The target is a bacterial YlxR domain-containing protein, or possibly one domain of it. Its site is largely helical: a helix near the C-terminus, the tail that follows it, and parts of a neighbouring helix and loop.

Target sequence: MAKTRHIPERRCVACGQKLPKRDLIRVVRTPQGTVTVDPTGKGAGRGAYICTSSDCWSKGLSKGNLDRSLAVSISAEDRDRILDFYRQHVSGTTVTTQ

The binder is an antibody Fv, which started from these heavy-chain and light-chain sequences: VH: QVQLVQSGAEVKKPGSSVKVSCKASGYDINDYSINWVRQAPGQGLEYLGIITVLLGLINYNEKFKGRVTITADKSTSTAYMELSSLRSEDTAVYYCARLSLPTSSSKDYTAVWGQGTMVTVSS VL: DVVMTQSPLSLPVTLGQPASISCRSSQSLLNFDGYNALYWFQQRPGQSPRRLIYQASNRDSGVPDRFSGSGSGTDFTLKISRVEAEDVGVYYCMQTLQQPPTFGQGTKLEIK

In silico complex, binder last:
């Protein structure tokens, strides 16, 4: 039986499902205390992982799951930037001006 | 100027494959998703899929049952859409499009469509 | 898939008169962030589509103010206050809340 083991797994902070890390999006609290999406997974700081579903992003941002996991009160400015990332890259098609 | 330039028209036989290229210029392809949409002659628009290069995420319209493969090459700033097992009903103009949403910091936002690539499937 | 239904499918209009195009979705398009994931495109004869409206009601840059979008949830409307000759083409609504994104059938606007 071939093993597929070199992709680590993490839990989604919202739904708790265990998924390969590459299928999750990392949100990081930087050493400076800002909260941002970490697309490469290599950013310094405390990380939390969230899957791509709309329900999970709603819970992560609106129900405080990210705040609790990152042990921080996410600022309104950081929250807005994370929402922009979701709309632009996670929810699928984006139709915008920037 | 932000541009998406697609490869030229193609005539294909049923059962073959086609690969359409979409070269982005005037911006970093890593910063925005590329959408793929088609339009059969005299018909409406149909969504094929999207690549979010930054995340390595690809979402396909399930209707195509794995016949569509979307990729990107960051070094050439080019996205690709390949449609396999071609049928006559796949005859259409294929578009790539950048369909960005605005942000509060608003740098470059222009929604941009490629010129379209006519793919004709005939026996 | 979310079904998008446009009405009418053919819209002959006299120059200078208003036009109204309806788009109805099979599911609510209101996202948790308070925005509707509904968009309007114009396709002039022989051209690629052009974005007119994003998030139901916001005009894209360079779109004339005679175009307006309204609606929320499942019912949306694109209005042209005074139709001009350059408005001839096909208009599509599109939703992006649920995968895959889906388009309405199109509304062909013609000058009569």
């Amino acid at each position: 039986m071939a093993k597929t083991r070199h992709i680590p797994e993490r839990r989604c902070v919202a739904c708790g499902q265990k998924l390969p890390k590459r299928d999750l999006i990392r949100v990081v609290r930087t050493p400076q205390g800002t909260v941002t999406v970490d697309p490469t997974g290599k950013g310094a700081g405390r990380g939390a992982y969230i899957c791509t579903s709309s329900d999970c992003w709603s819970k992560g941002l609106s129900k405080g799951n990210l705040d609790r996991s990152l042990a921080v009160s996410i600022s309104a400015e950081d929250r807005d930037r994370i929402l922009d990332f979701y709309r632009q890259h996670v929810s699928g098609t984006t139709v915008t001006t920037q | 100027q932000v541009q998406l330039v697609q490869s030229g028209a193609e005539v294909k036989k049923p059962g073959s494959s086609v690969k359409v290229s979409c070269k982005a210029s005037g911006y970093d392809i890593n910063d925005y998703s590329i959408n793929w949409v088609r339009q059969a002659p005299g018909q409406g628009l149909e969504y094929l899929g999207i690549i979010t290069v930054l995340l390595g995420l690809i979402n396909y319209n399930e209707k195509f049952k794995g016949r569509v493969t979307i990729t990107a090459d960051k070094s050439t700033s080019t996205a690709y859409m390949e449609l396999s097992s071609l049928r006559s009903e796949d005859t259409a103009v294929y578009y790539c499009a950048r369909l960005s949403l605005p942000t509060s910091s608003s740098k470059d936002y222009t929604a941009v469509w490629g010129q379209g690539t006519m793919v004709t499937v005939s026996s | 898939d979310v079904v998008m239904t446009q009405s009418p499918l053919s819209l002959p209009v006299t120059l200078g008169q208003p036009a109204s195009i309806s788009c109805r979705s099979s599911q609510s398009l209101l996202n948790f962030d308070g925005y509707n994931a509904l968009y309007w495109f114009q396709q002039r004869p022989g051209q690629s589509p052009r974005r007119l409206i994003y998030q139901a009601s916001n005009r894209d840059s360079g779109v004339p103010d005679r175009f307006s979008g309204s609606g929320s949830g499942t019912d949306f409307t694109l209005k042209i206050s005074r139709v001009e000759a350059e408005d001839v083409g096909v208009y599509y609504c599109m939703q992006t809340l649920q995968q895959p994104p889906t388009f309405g059938q199109g509304t062909k606007l013609e000058i009569k």

Numbering runs sequentially along each chain and follows no antibody scheme. All structures, and the effects of all changes, were computed rather than measured.

The first design made the change S33->P in heavy-chain CDR-H1, where the serine grazed target H89. With proline, the binder was predicted to bind more tightly. The pose shifted, the proline brushed target Q88 and H89, and light-chain N31 gained a hydrogen bond to target S54. Proline restricts the backbone, so it may have helped by shaping the loop. This change was carried forward.

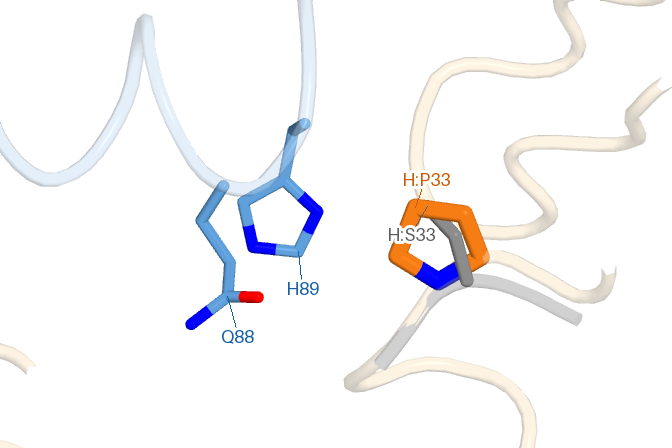
Heavy-chain S33->P, with the old side chain in gray, the new one in orange and target Q88 and H89 in blue. Only one of the repeated predictions is pictured each time, with dashes for its possible hydrogen bonds; the text goes by what most predictions agree on, which may be fewer bonds.

Light-chain F32->Y added a hydroxyl to a CDR-L1 ring nestled against target W57, S58, L83 and Y86. Predicted engagement of the target waned. The tyrosine lay against target S54, S58 and Y86, and contacts elsewhere rearranged, with heavy-chain L101 losing its backbone hydrogen bond to target Q88. The hydroxyl probably fitted poorly beside the hydrophobic W57 and L83.

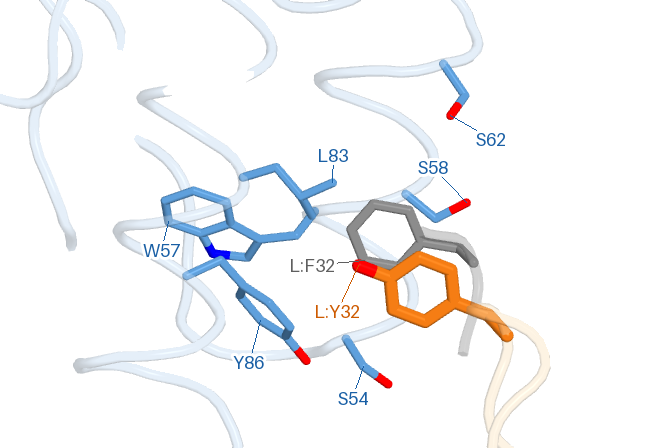
Light-chain F32->Y among target S54, W57, S58, L83 and Y86.

Heavy-chain D31->N removed a charge from a CDR-H1 residue that skimmed target H89. The modelled binding was neither tighter nor looser than in the best design so far. Asparagine made the same glancing contact, suggesting that the charge mattered little. Like every change that merely tied, it was not kept.

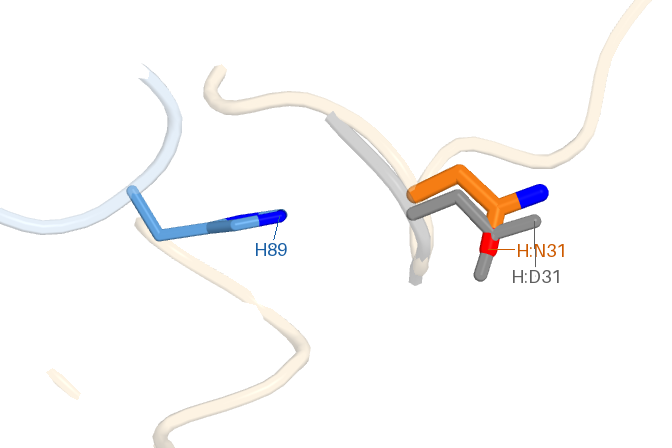
Heavy-chain D31->N beside target H89.

Heavy-chain P33->L replaced the proline that lightly touched target Q88 and H89. With leucine, the binder was predicted to bind less tightly. Leucine pressed against H89, and some contacts formed elsewhere, but heavy-chain L101 lost its hold on target R87 and Q88. Since proline beat both serine and leucine, loop shape seemed to matter more here than direct contact.

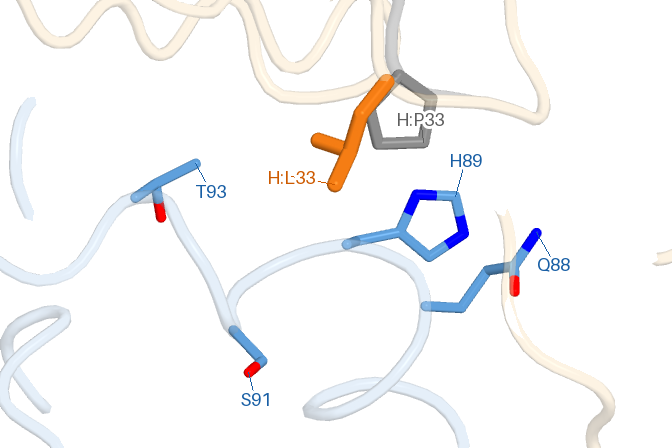
Heavy-chain P33->L with target Q88, H89, S91 and T93.

In heavy-chain CDR-H2, I50->T changed a residue in marginal contact with target G92 and T93. Computed engagement stayed about the same. Threonine settled against T93, while heavy-chain T52 lost its hydrogen bond to the backbone of target H89, perhaps an even trade.

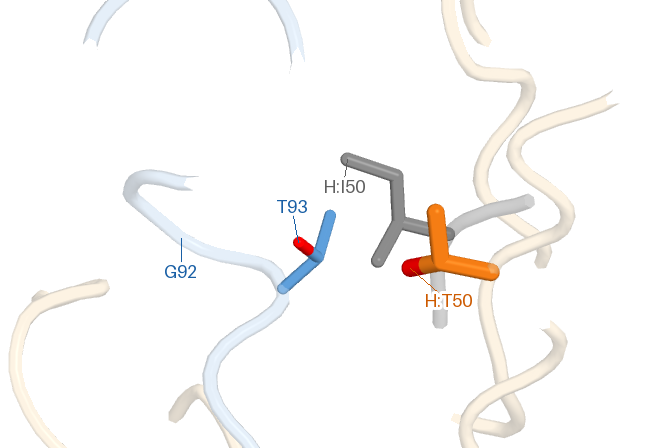
Heavy-chain I50->T near target G92 and T93.

The next design paired heavy-chain L54->F with light-chain F32->E. The leucine had rested on target P39, F85 and H89, and the phenylalanine on target W57, S58, L83 and Y86. The pair was predicted to make a far looser binder, and no reliable pose emerged. Crowding at the first patch or a charge at the second could have been responsible, but this design could not separate them.

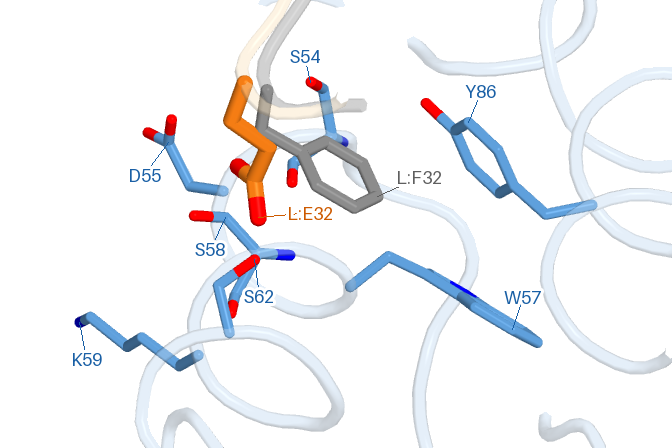
Light-chain F32->E, with the variant laid onto the earlier design's pose, near target W57, S58 and Y86.

Heavy-chain T52->E replaced a CDR-H2 threonine that leaned on target H89 and hydrogen-bonded to its backbone. With glutamate, the binder was expected to bind about as tightly. Glutamate also touched and hydrogen-bonded to H89, apparently an adequate substitute, although heavy-chain L101 came off target R87 and light-chain N31 lost its bond to target S54.

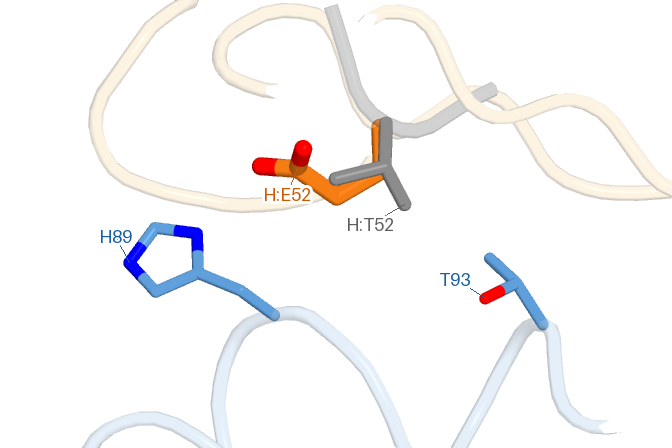
Heavy-chain T52->E with target H89 and T93.

In heavy-chain CDR-H3, T103->V swapped a hydroxyl for a methyl group on a residue lying against target D84. Predicted engagement persisted essentially unchanged. The similarly shaped valine reached both D84 and Q88 of the target. That may have offset the loss of heavy-chain T52's bond to target H89 and heavy-chain L101's contact with target R87.

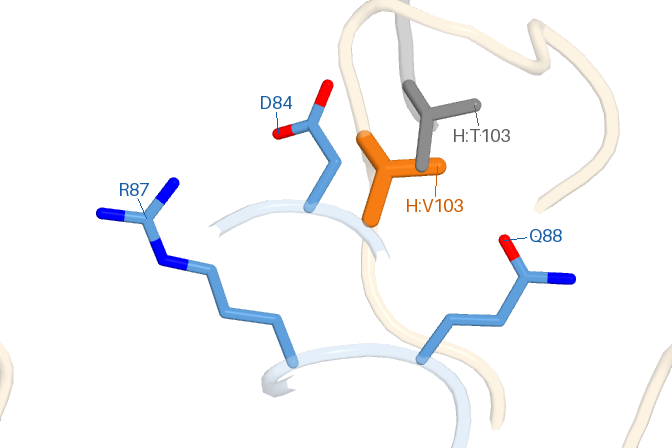
Heavy-chain T103->V beside target D84, R87 and Q88.

Light-chain F32->T put a small polar residue where the ring met target W57, S58, L83 and Y86. The modelled binding came out neither tighter nor looser. The pose shifted, and threonine hydrogen-bonded to target S58 and, through its backbone, to target D55. Heavy-chain contacts around target Q88 and H89 also reorganised. Polar bonds in the new pose plausibly made up for the missing ring.

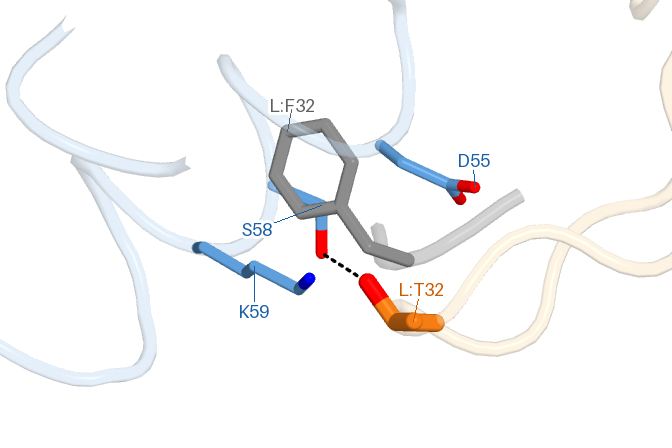
Light-chain F32->T, with the old binder laid onto the new pose, near target D55, S58 and K59.

Heavy-chain L54->W enlarged the CDR-H2 residue seated on target P39, F85 and H89. With tryptophan, the binder was predicted to bind far less tightly, and it could not be placed on the target with confidence. Both residues are hydrophobic, so the likeliest problem was too little room for the double ring.

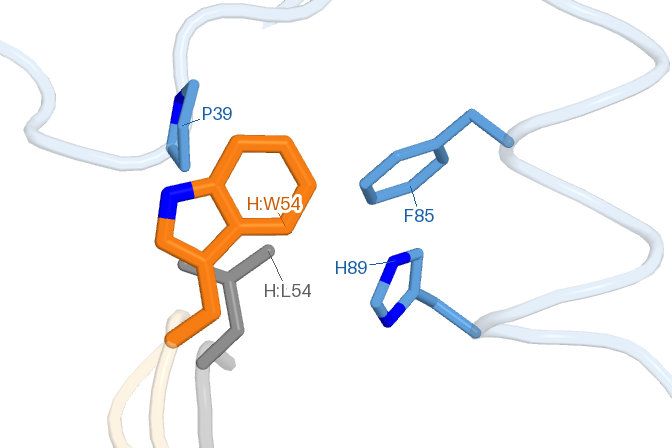
Heavy-chain L54->W with target P39, F85 and H89.

Another design combined heavy-chain S104->R with light-chain A37->Y. The serine had hydrogen-bonded to target D84 through both backbone and side chain, while the alanine had no lasting contact. Predicted engagement intensified. Arginine kept the backbone bond and lay against target D80, forming a salt bridge. Tyrosine reached target R87 and S91, as light-chain D33 stopped packing against R87. Either change could have helped on this evidence, and both were carried forward.

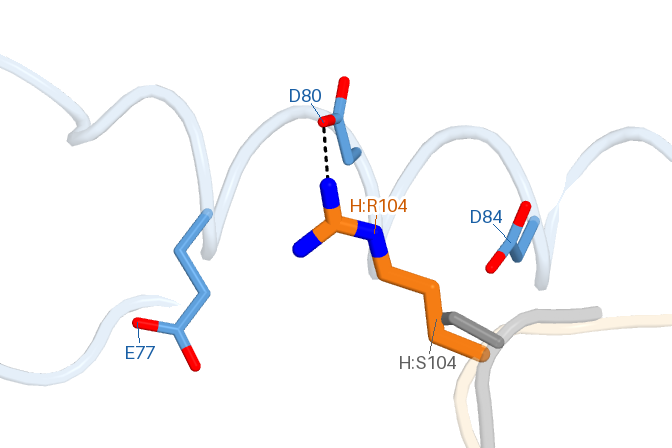
Heavy-chain S104->R near target E77, D80 and D84.

Heavy-chain L101->D altered a CDR-H3 leucine that lay along target R87 and made a backbone hydrogen bond to target Q88. The result was a looser predicted binder than the best design so far. Aspartate held no stable contact, and heavy-chain R104 lost its bond to target D84, though two other heavy-chain residues picked up bonds to Q88. A nearby arginine does not guarantee a salt bridge, and this side of R87 seemed to prefer a nonpolar partner.

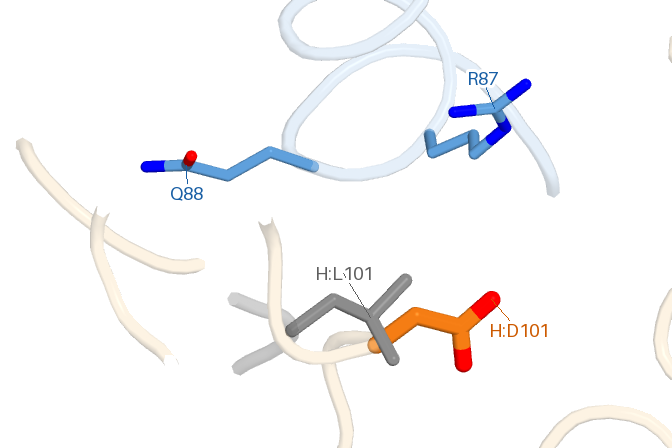
Heavy-chain L101->D beside target R87 and Q88.

Heavy-chain L54->A came together with light-chain Y35->F. The leucine had covered target P39, F85 and H89, and the tyrosine had rested on target R87. With both changes, the binder was expected to bind less tightly. Phenylalanine kept the R87 contact, whereas alanine only just reached P39. The lost hydrophobic packing was the more obvious suspect, but neither change was tested alone.

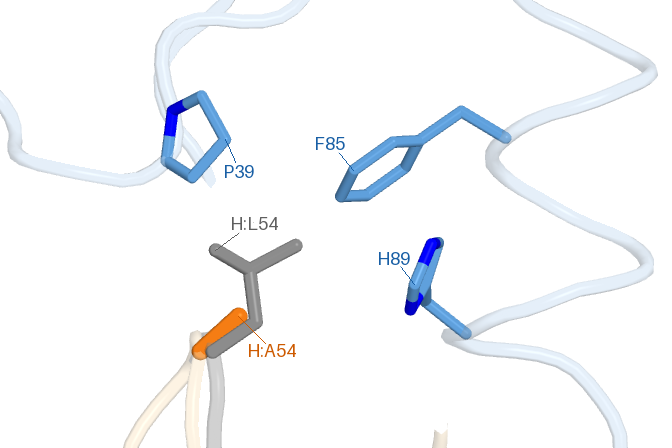
Heavy-chain L54->A with target P39, F85 and H89.

Heavy-chain R104->S took away the arginine that formed a salt bridge with target D80 and a backbone bond to target D84. Computed engagement held about steady. Serine again bonded to D84 through backbone and side chain. Because light-chain Y37 was still present, this pointed to the tyrosine as the main source of the earlier paired gain. The best design so far retained the arginine.

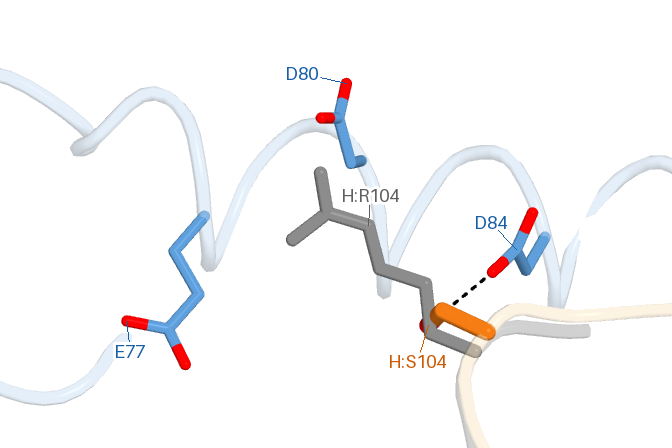
Heavy-chain R104->S near target E77, D80 and D84.

Heavy-chain L101->F put a ring in place of the leucine touching target R87 and Q88. This was predicted to make a looser binder. Phenylalanine preserved both contacts, while light-chain D33 regained its packing against R87 and heavy-chain R104 lost its packing against target D80. These small differences did not clearly explain the decline.

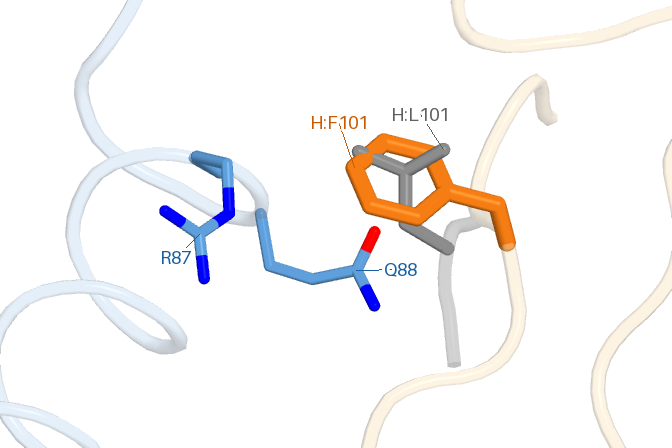
Heavy-chain L101->F beside target R87 and Q88.

In light-chain CDR-L3, P101->F replaced a proline that had no consistent contact with the target. With phenylalanine, the binder was predicted to bind more tightly. The ring lay against target G92, and light-chain Q99 gained a backbone-to-backbone hydrogen bond with the same residue. Glycine leaves its backbone exposed, which probably let the ring approach closely and help secure the tail. This change was carried forward.

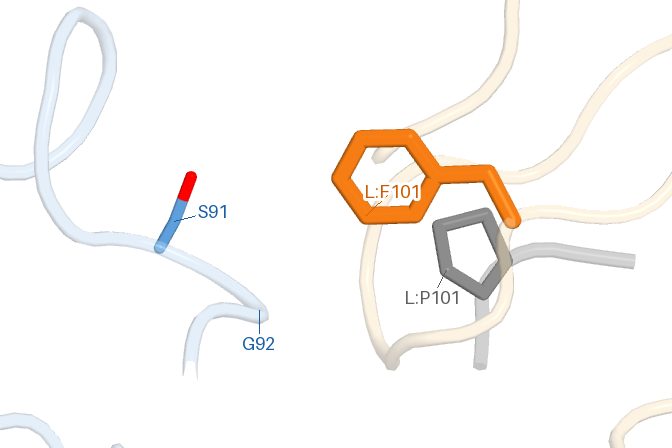
Light-chain P101->F with target S91 and G92.

Light-chain F32->Y was then tried in this newer background, where the phenylalanine still met target W57, S58, L83 and Y86. Predicted engagement waned sharply. Tyrosine lay against target D55 and S58, and light-chain N31 lost a hydrogen bond to target Y86. As before, the hydroxyl seemed to displace the ring from its hydrophobic patch, without the compensating bonds to D55 and S58 that the smaller threonine had made.

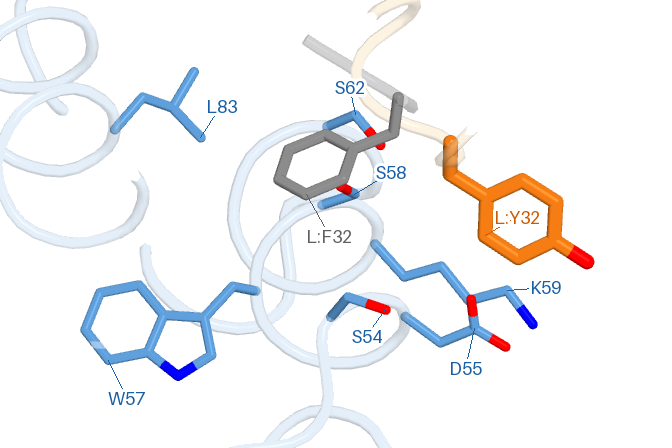
Light-chain F32->Y among target D55, W57, S58 and L83.

Light-chain N31->Y enlarged the CDR-L1 residue that hydrogen-bonded to target Y86. The modelled binding was far looser than in the best design so far. Tyrosine touched target S54, S58 and Y86 and bonded to the backbones of the first two. However, light-chain F32 left target W57 and Y86 for L61, and light-chain Y37 lost target S91. The new ring apparently gained its contacts at its neighbours' expense.

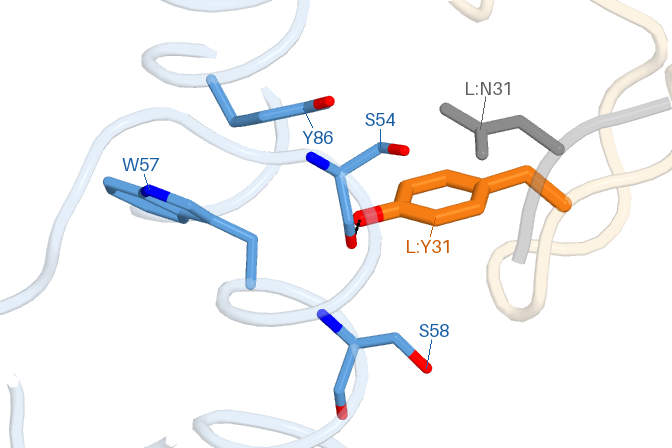
Light-chain N31->Y with target S54, W57, S58 and Y86.

The best design overall carried heavy-chain S33->P and S104->R with light-chain A37->Y and P101->F. It was predicted to bind far better than the start, with a confidently modelled interface.

Final sequence: VH: QVQLVQSGAEVKKPGSSVKVSCKASGYDINDYPINWVRQAPGQGLEYLGIITVLLGLINYNEKFKGRVTITADKSTSTAYMELSSLRSEDTAVYYCARLSLPTRSSKDYTAVWGQGTMVTVSS VL: DVVMTQSPLSLPVTLGQPASISCRSSQSLLNFDGYNYLYWFQQRPGQSPRRLIYQASNRDSGVPDRFSGSGSGTDFTLKISRVEAEDVGVYYCMQTLQQPFTFGQGTKLEIK

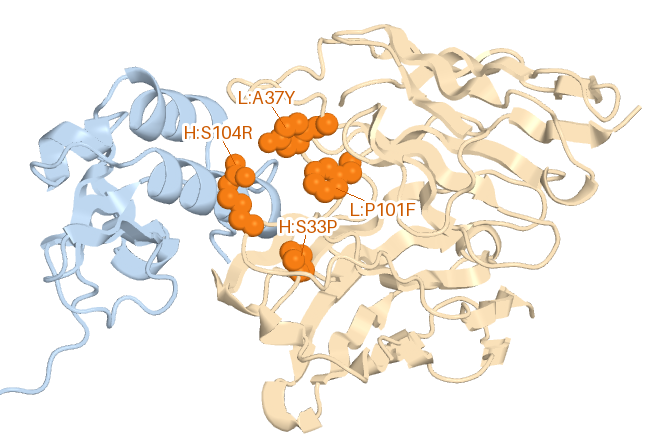
The whole final complex, with the target in pale blue, the binder in pale orange and side chains that differ from the start as orange spheres.

The predictions favor a binder that grips the target's helix from D80 to V90, with hydrophobic contacts on both flanks. On one flank, heavy-chain L54 and L55 covered target P39, F85 and H89, and every design that replaced L54 with something larger or smaller fared worse. On the other, light-chain F32 sat against target W57, L83 and Y86, beside a small polar light-chain N31. Threonine was tolerated in place of F32, in a shifted pose.

Between the flanks, target R87 was best surrounded by a leucine at heavy-chain 101 and tyrosines at light-chain 35 and 37, with light-chain D33 supplying a salt bridge. The predictions also favor proline at heavy-chain 33, and phenylalanine at light-chain 101 to meet the target's tail. Heavy-chain 31, 50, 52, 103 and 104 each accepted the alternative tried.

They argue against tryptophan at heavy-chain 54, leucine at heavy-chain 33, aspartate or phenylalanine at heavy-chain 101, and tyrosine at light-chain 31 or 32. New aromatic rings improved predicted binding where a small residue had not been reaching the target, and tended to weaken it where the existing side chain already fitted.